Scientist: What surface of the head decoration protein does this nanobody cover?

Colleague: It covers one face of a helix and the loops and short strand beside it, a patch rich in small aliphatic and polar side chains. The structures and the effects of every change are computed, with none measured by experiment.

Scientist: Here are the sequences, each numbered sequentially, with no antibody numbering scheme.

Target: MAYLNPRVLDLGLNVLVTETTRLHYCSDEPTTYAQAVSLSLGSKASPTIGAPVDRTPSGRKVTVAAVANGAATGAGSITHYALVDATNSRLLATRETAAAKAVATGDTITSAAFDVGIPGAGGA

Starting binder: QLQLVESGGGLVQAGGSMRLSCAASGTSSIYLMGWHRQAPGKQRELVAKIYLGLTAFDDSVKGRFTISRDNTKNTVYLQMNSLKVEDTAVYYCAAILAGEGPEYYWGQGTQVTVSS

Modelled complex:
């Protein structure tokens, strides 16, 4: 029973598109920038993130493009993506992977495209 | 239909400065603009990006490069100061269109060569 214009949601999502400098592949969900780094099993610099579009069933979302050439720096099981602004030491967003993925140091990491969304006012 | 045209590249001595410009033309609604570079034998890498005053820079250029955008002209500028030999690369203008997936549209590139 509330309204948020798409512009309100999109200005928030612009932070993800514009300020993200790195995608970390984490062994657990980080809740801080320091954890995104300490839990990281590998990363990809400068992931491509698209403009906000409509999210089903509601709200707006951005899509992080598939990655073909992430680099593993540790061994373990990847369970979460983390988008960060490394310049300002800021965790921007996290998302659980569809399935856990085992990696070893020196592996090339691939990942499918994934969305990050703001569902809007929601609610019934 | 979107065209991105870079200008301002060339030869400069280390410690010098250079300004790149990229004008966008066509009927497309542009969301994000930025600059990437590709040195010989390396992958194309982000240099800087900008939208509505939000910016990001690669760590190797932070403090030396600045980015600005004139939305009335759909033009993005890269001011490069304190240039180093390792900044030598082809610099590509890049754009993401509103309402589209996560794919860059690219210019043809402009060579920047920094000599010692």
């Amino acid at each position: 029973m509330a309204y948020l214009n798409p512009r309100v949601l999109d200005l928030g999502l612009n932070v993800l598109v514009t300020e993200t400098t790195r995608l970390h592949y984490c062994s657990d969900e980080p809740t801080t920038y320091a954890q995104a780094v300490s839990l990281s099993l590998g990363s990809k610099a400068s992931p491509t993130i698209g403009a906000p579009v409509d999210r089903t069933p509601s709200g707006r979302k951005v899509t992080v493009a598939a990655v073909a050439n992430g680099a593993a720096t540790g061994a373990g099981s990847i369970t979460h993506y983390a988008l960060v602004d490394a310049t300002n030491s800021r965790l921007l967003a996290t998302r659980e992977t569809a399935a856990a993925k085992a990696v070893a140091t020196g592996d090339t990491i691939t990942s499918a495209a994934f969305d990050v969304g703001i569902p809007g006012a929601g609610g019934a | 239909q979107l065209q991105l045209v870079e200008s301002g590249g060339g030869l400069v001595q280390a410690g010098g400065s250079m300004r790149l410009s990229c004008a966008a033309s066509g009927t497309s609604s542009i969301y994000l603009m930025g600059w990437h570079r590709q040195a010989p034998g390396k992958q194309r890498e982000l240099v800087a990006k900008i939208y509505l005053g939000l910016t990001a820079f690669d760590d190797s250029v932070k403090g030396r490069f600045t980015i600005s955008r004139d939305n009335t002209k759909n033009t993005v500028y890269l001011q490069m100061n304190s240039l180093k030999v390792e900044d030598t690369a082809v610099y590509y203008c890049a754009a993401i269109l509103a309402g589209e997936g996560p794919e860059y549209y690219w210019g043809q590139g402009t060579q920047v060569t920094v000599s010692s």

The first trial is Y51A, in the binder's CDR2. What happens?

Colleague: Computed binding goes up sharply, and this variant becomes the template. The tyrosine lay against target N14. With alanine, the binder's backbone hydrogen-bonds to N14, and neighbouring binder L52 settles onto target L11 and N14. Some contacts go: binder Y31 stops packing against N14, L32 leaves target T18, and K49 loses a bond to the target's T20 backbone. Removing the ring probably lets CDR2 fit the helix more closely.

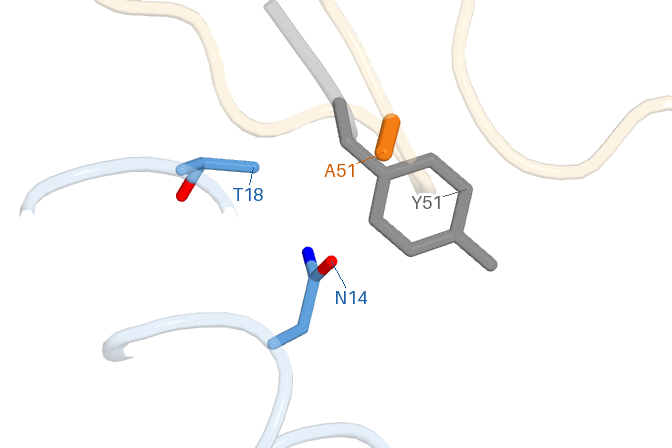
Y51A beside target N14 and T18, with the old side chain gray, the new one orange and target residues blue. Only one of the repeated predictions is pictured each time, with dashes for its possible hydrogen bonds; a bond that most other predictions lack is treated as absent in the text.

Scientist: What about Y31L/L32K, in CDR1?

Colleague: That is a large predicted loss. Binder Y31 hydrogen-bonded to target N14 and covered target V17, A51 and P52, while L32 only grazed V17. The variant has no reliable modelled position, so its contacts are unknown. Losing a ring that spans helix and loop is a plausible cause, but the lysine may contribute.

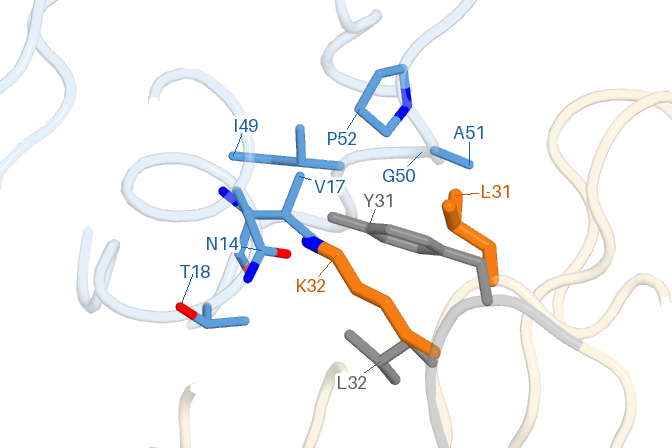
Y31L/L32K laid onto the earlier design's pose, near target N14, V17, A51 and P52.

Scientist: And A51H/Y104T, in CDR2 and CDR3?

Colleague: The pair comes out far behind in the prediction. Histidine keeps the backbone bond to target N14 and rests against that residue, while binder L52 loses its hold there. The three contacts lost with Y51A return, suggesting that a ring at this position restores the earlier arrangement. Threonine also scarcely reaches target T48, where Y104 had rested, so neither change can take the blame alone.

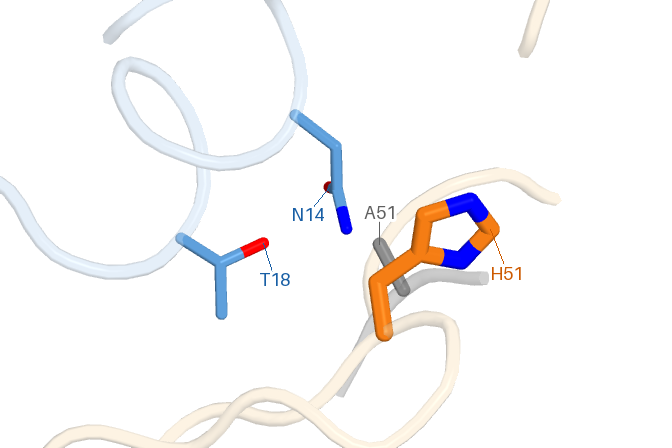
A51H with target N14 and T18.

Scientist: How does P102I fare, in CDR3?

Colleague: Predicted binding is reduced. The proline nestled against target T48, I49, T63 and A65. Isoleucine keeps the last two but trades the first two for target G50, which binder I96 no longer contacts. Binder E100 picks up target V53, without making up the difference. The compact proline ring seems to fit better, and may also hold the loop in shape.

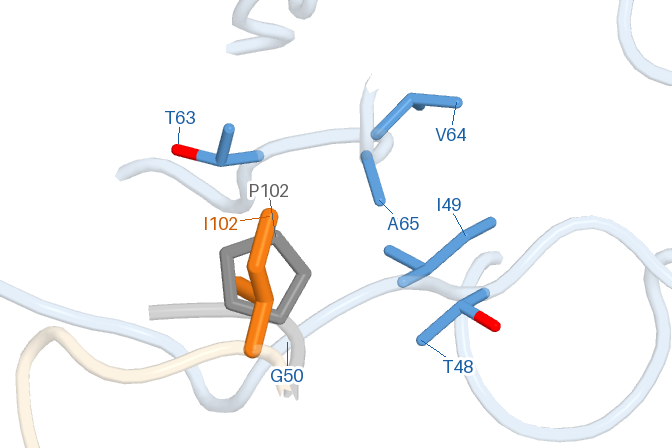
P102I among target T48, I49, G50, T63 and A65.

Scientist: What does E100L do in the same loop?

Colleague: Predicted binding is essentially unchanged, and the template keeps its glutamate. That residue only brushed target A51 and V53, and leucine finds no lasting contact. A hydrophobic side chain presumably gains little with no surface to bury against.

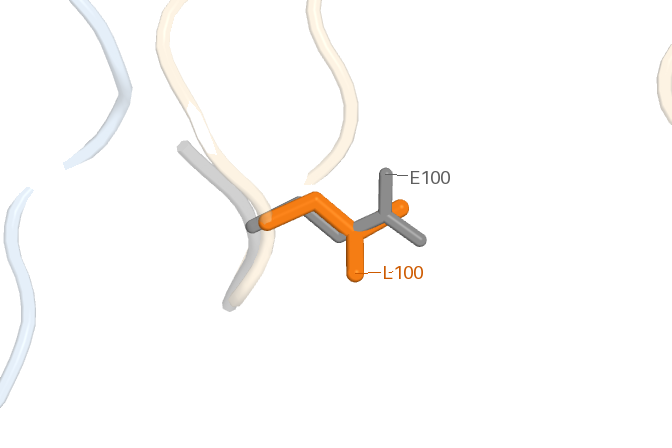
E100L, with no target residue close enough to be drawn.

Scientist: What comes of Y31D, in CDR1?

Colleague: Computed binding goes down steeply. No dependable pose emerges once the tyrosine, with its bond to target N14 and its packing over V17, A51 and P52, is replaced. Aspartate is short and charged, and is probably a poor match for that largely nonpolar patch. This time the loss belongs to position 31 alone.

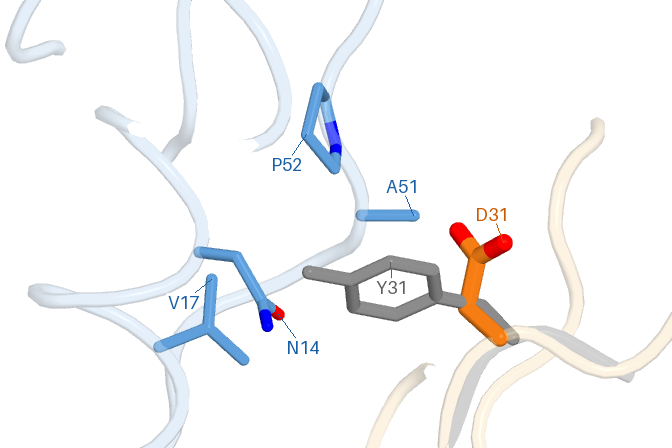
Y31D laid onto the earlier design's pose, with target N14, V17, A51 and P52.

Scientist: And E100W, in CDR3?

Colleague: It is expected to be a weaker binder. Where glutamate skimmed target A51 and V53, tryptophan skims only A51. The large ring adds no real packing, though such faint contacts don't explain the loss.

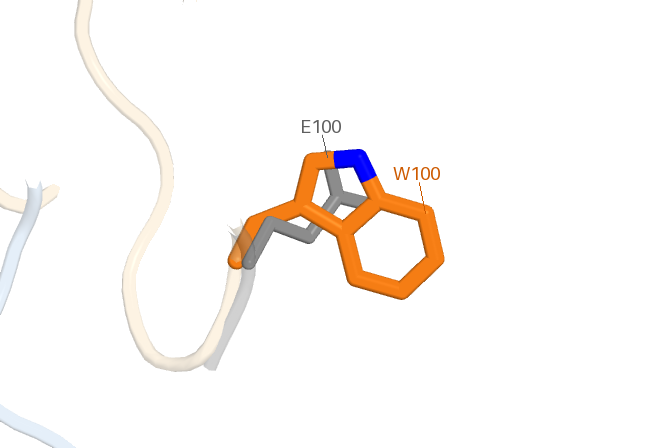
E100W, with no target residue near enough to show.

Scientist: How about L52D/A98Y, in CDR2 and CDR3?

Colleague: Predicted binding is greatly reduced. Binder L52 lay against target L11 and N14. Aspartate still touches L11, hydrogen-bonds to N14 and forms a salt bridge with target R7. The new tyrosine presses on target A51, which alanine hardly reached, and binder Y31 regains its packing on N14. These contacts look favorable and don't account for the result. Stripping water from the aspartate may cost more than its bonds repay, but the trial doesn't separate the two changes.

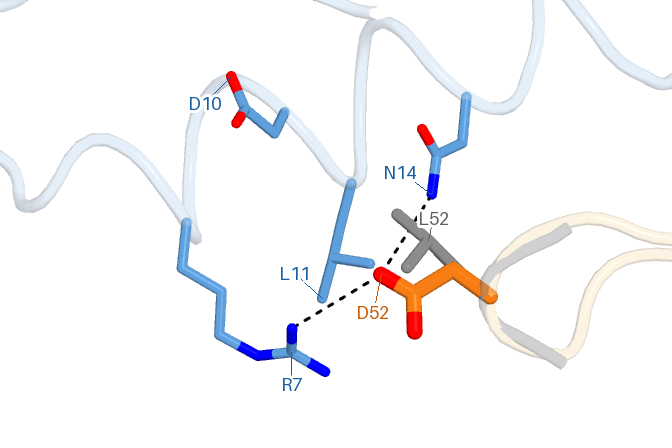
L52D with target R7, D10, L11 and N14.

Scientist: What happens with K49Y/E103N, in those same two loops?

Colleague: There is a large predicted loss. Binder K49 hydrogen-bonded to the backbone of target V17 and leaned on T18, whereas tyrosine makes no stable contact. Position 103 stays at the fringe of target T48 with either side chain. Binder A56 gains target T18, but L54 loses target V15 and I96 loses target G50. The missing lysine is the likelier cause, although it isn't isolated here.

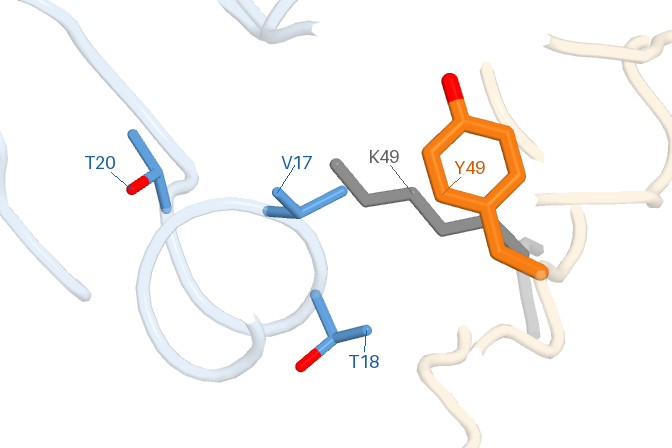
K49Y near target V17, T18 and T20.

Scientist: And G99K, in CDR3?

Colleague: It comes out about level in the prediction and isn't carried forward. Lysine, like glycine, only grazes target A51 and V53. Elsewhere, binder Y31, L52 and E100 gain packing on target N14, D10 and V53 respectively, while L54 loses target V15. Position 99 appears peripheral enough to accept a long, charged side chain.

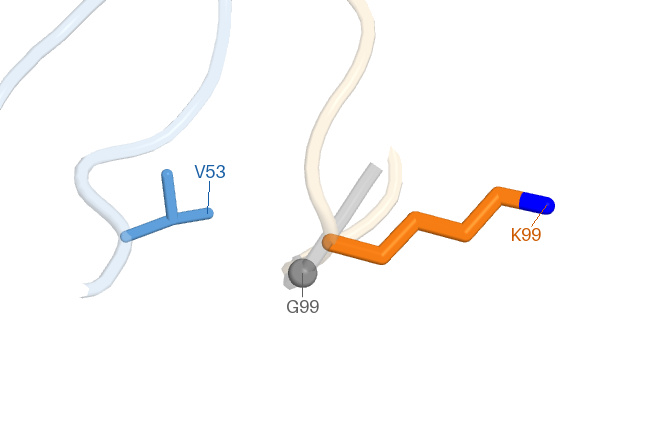
G99K beside target V53.

Scientist: What is the effect of I96Q, earlier in CDR3?

Colleague: Computed binding goes down. Isoleucine sat against target G50. Glutamine instead hydrogen-bonds to the backbone of target I49, and binder Y31 adds packing on target N14. Glycine leaves the backbone open for a nonpolar side chain to cover, and that cover seems worth more than the new polar bond.

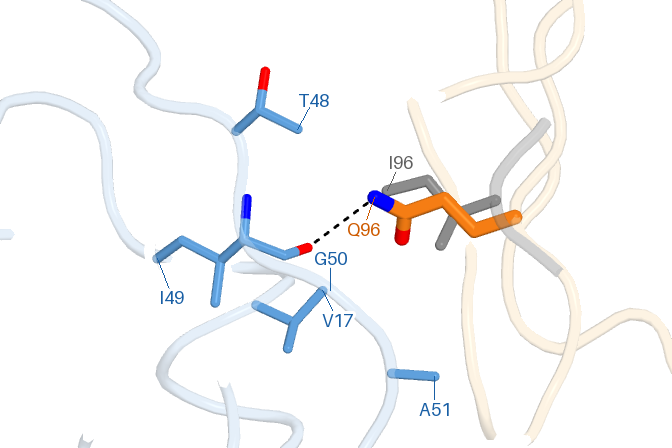
I96Q with target V17, T48, I49, G50 and A51.

Scientist: How does L52Y/F57Y do, both in CDR2?

Colleague: This variant comes out behind in the prediction. Tyrosine at 52 meets target L11 and N14 just as leucine did, and position 57 has no persistent target contact before or after. The contacts leave the loss unexplained, and either change could be responsible.

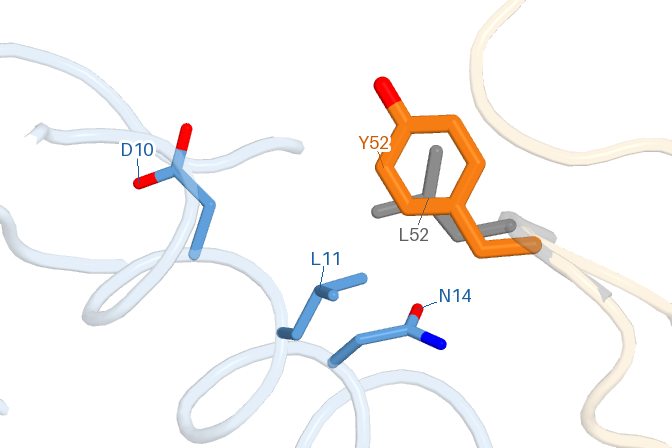
L52Y with target D10, L11 and N14.

Scientist: What about Y31N, in CDR1?

Colleague: It is expected to be a much weaker binder. Asparagine keeps the hydrogen bond to target N14 and the contact with target A51, but gives up V17 and P52. Binder A51 also loses its backbone bond to N14. New bonds from binder K49 and E100 to the target backbone, at T20 and A51, don't compensate. This suggests that the ring's broad packing matters more than hydrogen bonding at position 31.

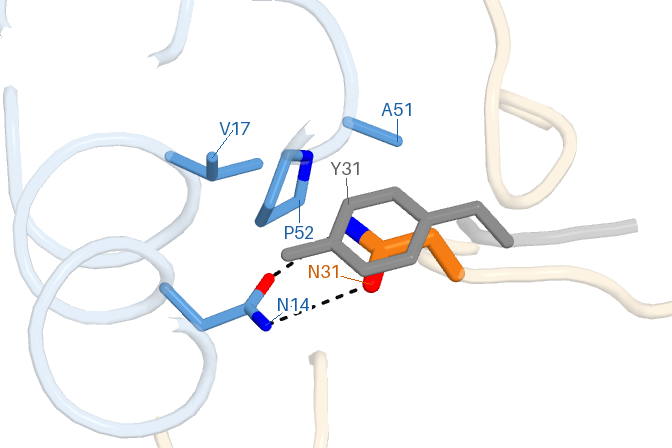
Y31N with target N14, V17, A51 and P52.

Scientist: And Y31F/A56S, in CDR1 and CDR2?

Colleague: That is a predicted gain, and both changes join Y51A in the template. Phenylalanine gives up the hydrogen bond to target N14 but packs against it, and still covers target V17, A51 and P52. Where alanine hardly met target T18, serine rests on it and hydrogen-bonds to its backbone. Keeping the ring while adding a small donor plausibly suits this surface, but the credit can't be divided.

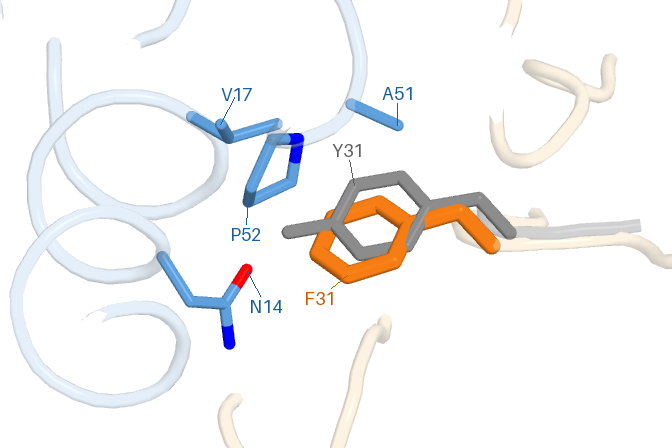
Y31F with target N14, V17, A51 and P52.

Scientist: What does K49L, in CDR2, do to this template?

Colleague: Predicted binding falls a long way. Leucine still lies against target T18, but cannot make lysine's hydrogen bond to the V17 backbone. Binder L54 loses target V15, while F31 gains target G50. Tyrosine also lacked that bond, so lysine's ability to reach a backbone carbonyl with its amine is probably what counts.

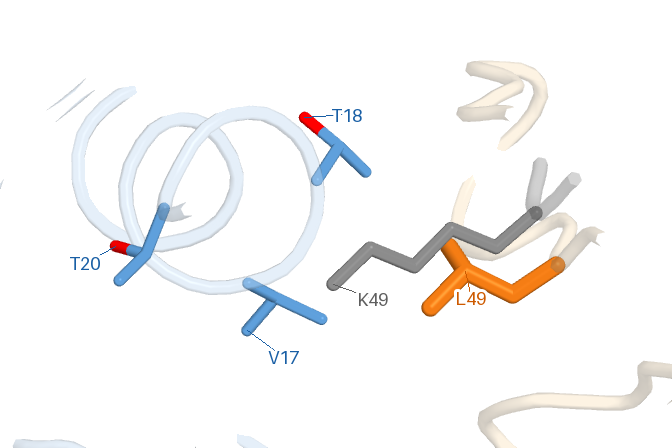
K49L near target V17, T18 and T20.

Scientist: How does S56D fare, also in CDR2?

Colleague: It comes out far behind in the prediction. Serine's bond and packing at target T18 disappear, and aspartate lies against target S46 instead. Binder F31 loses target N14, L54 loses target V15, and framework D59 loses its hydrogen bond to target T87. A carboxylate cannot donate to a backbone carbonyl, and the scattered losses suggest that the binder shifts to accommodate it.

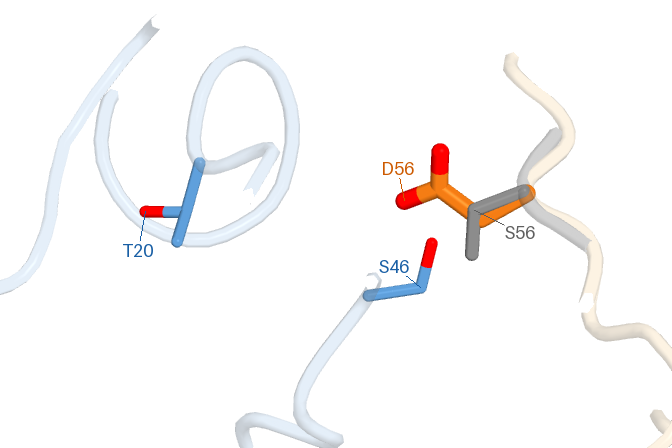
S56D with target T20 and S46, the old binder laid onto the new pose.

Scientist: And A51D, in the binder's CDR2?

Colleague: Computed binding drops sharply. The alanine's backbone was bonded to target N14, and the aspartate variant can't be placed on the target with any certainty. A charge so near the helix is probably hard to accommodate. Together with tyrosine and histidine, this points to a preference for a small, neutral residue.

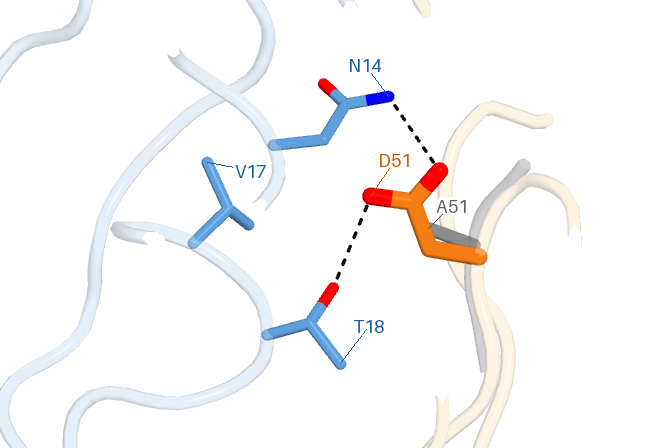
A51D with target N14, V17 and T18.

Scientist: Which design ranks highest overall?

Colleague: The one carrying Y31F/Y51A/A56S. It comes out far ahead of the start in the prediction, and its interface is modelled with confidence.

Its sequence: QLQLVESGGGLVQAGGSMRLSCAASGTSSIFLMGWHRQAPGKQRELVAKIALGLTSFDDSVKGRFTISRDNTKNTVYLQMNSLKVEDTAVYYCAAILAGEGPEYYWGQGTQVTVSS

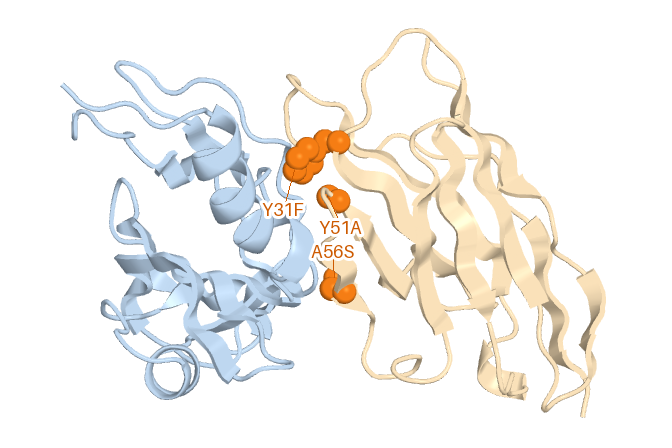
The whole final complex, with the target pale blue, the binder pale orange and the side chains of Y31F/Y51A/A56S as orange spheres.

Scientist: So what does this target want from a binder?

Colleague: The predictions favor an aromatic ring at binder position 31, bridging the target's helix at N14 and V17 and its loop at A51 and P52. Along the helix, they favor a small, neutral residue at binder 51, leucine at 52 against target L11 and N14, and lysine at 49 reaching the target's V17 backbone. Serine at 56, alongside F31, suits the target's T18 backbone. In CDR3, they favor nonpolar I96 over target G50 and compact P102 against target T48, I49, T63 and A65. Binder L54, Y104, D59 and K62 complete the modelled interface, though none is varied alone.

They argue against aspartate at binder 31, 51 or 56, a bulky ring at 51, and trading close nonpolar packing for extra polar bonds. The changes tried at 99 and 100, on the rim, bring no predicted gain.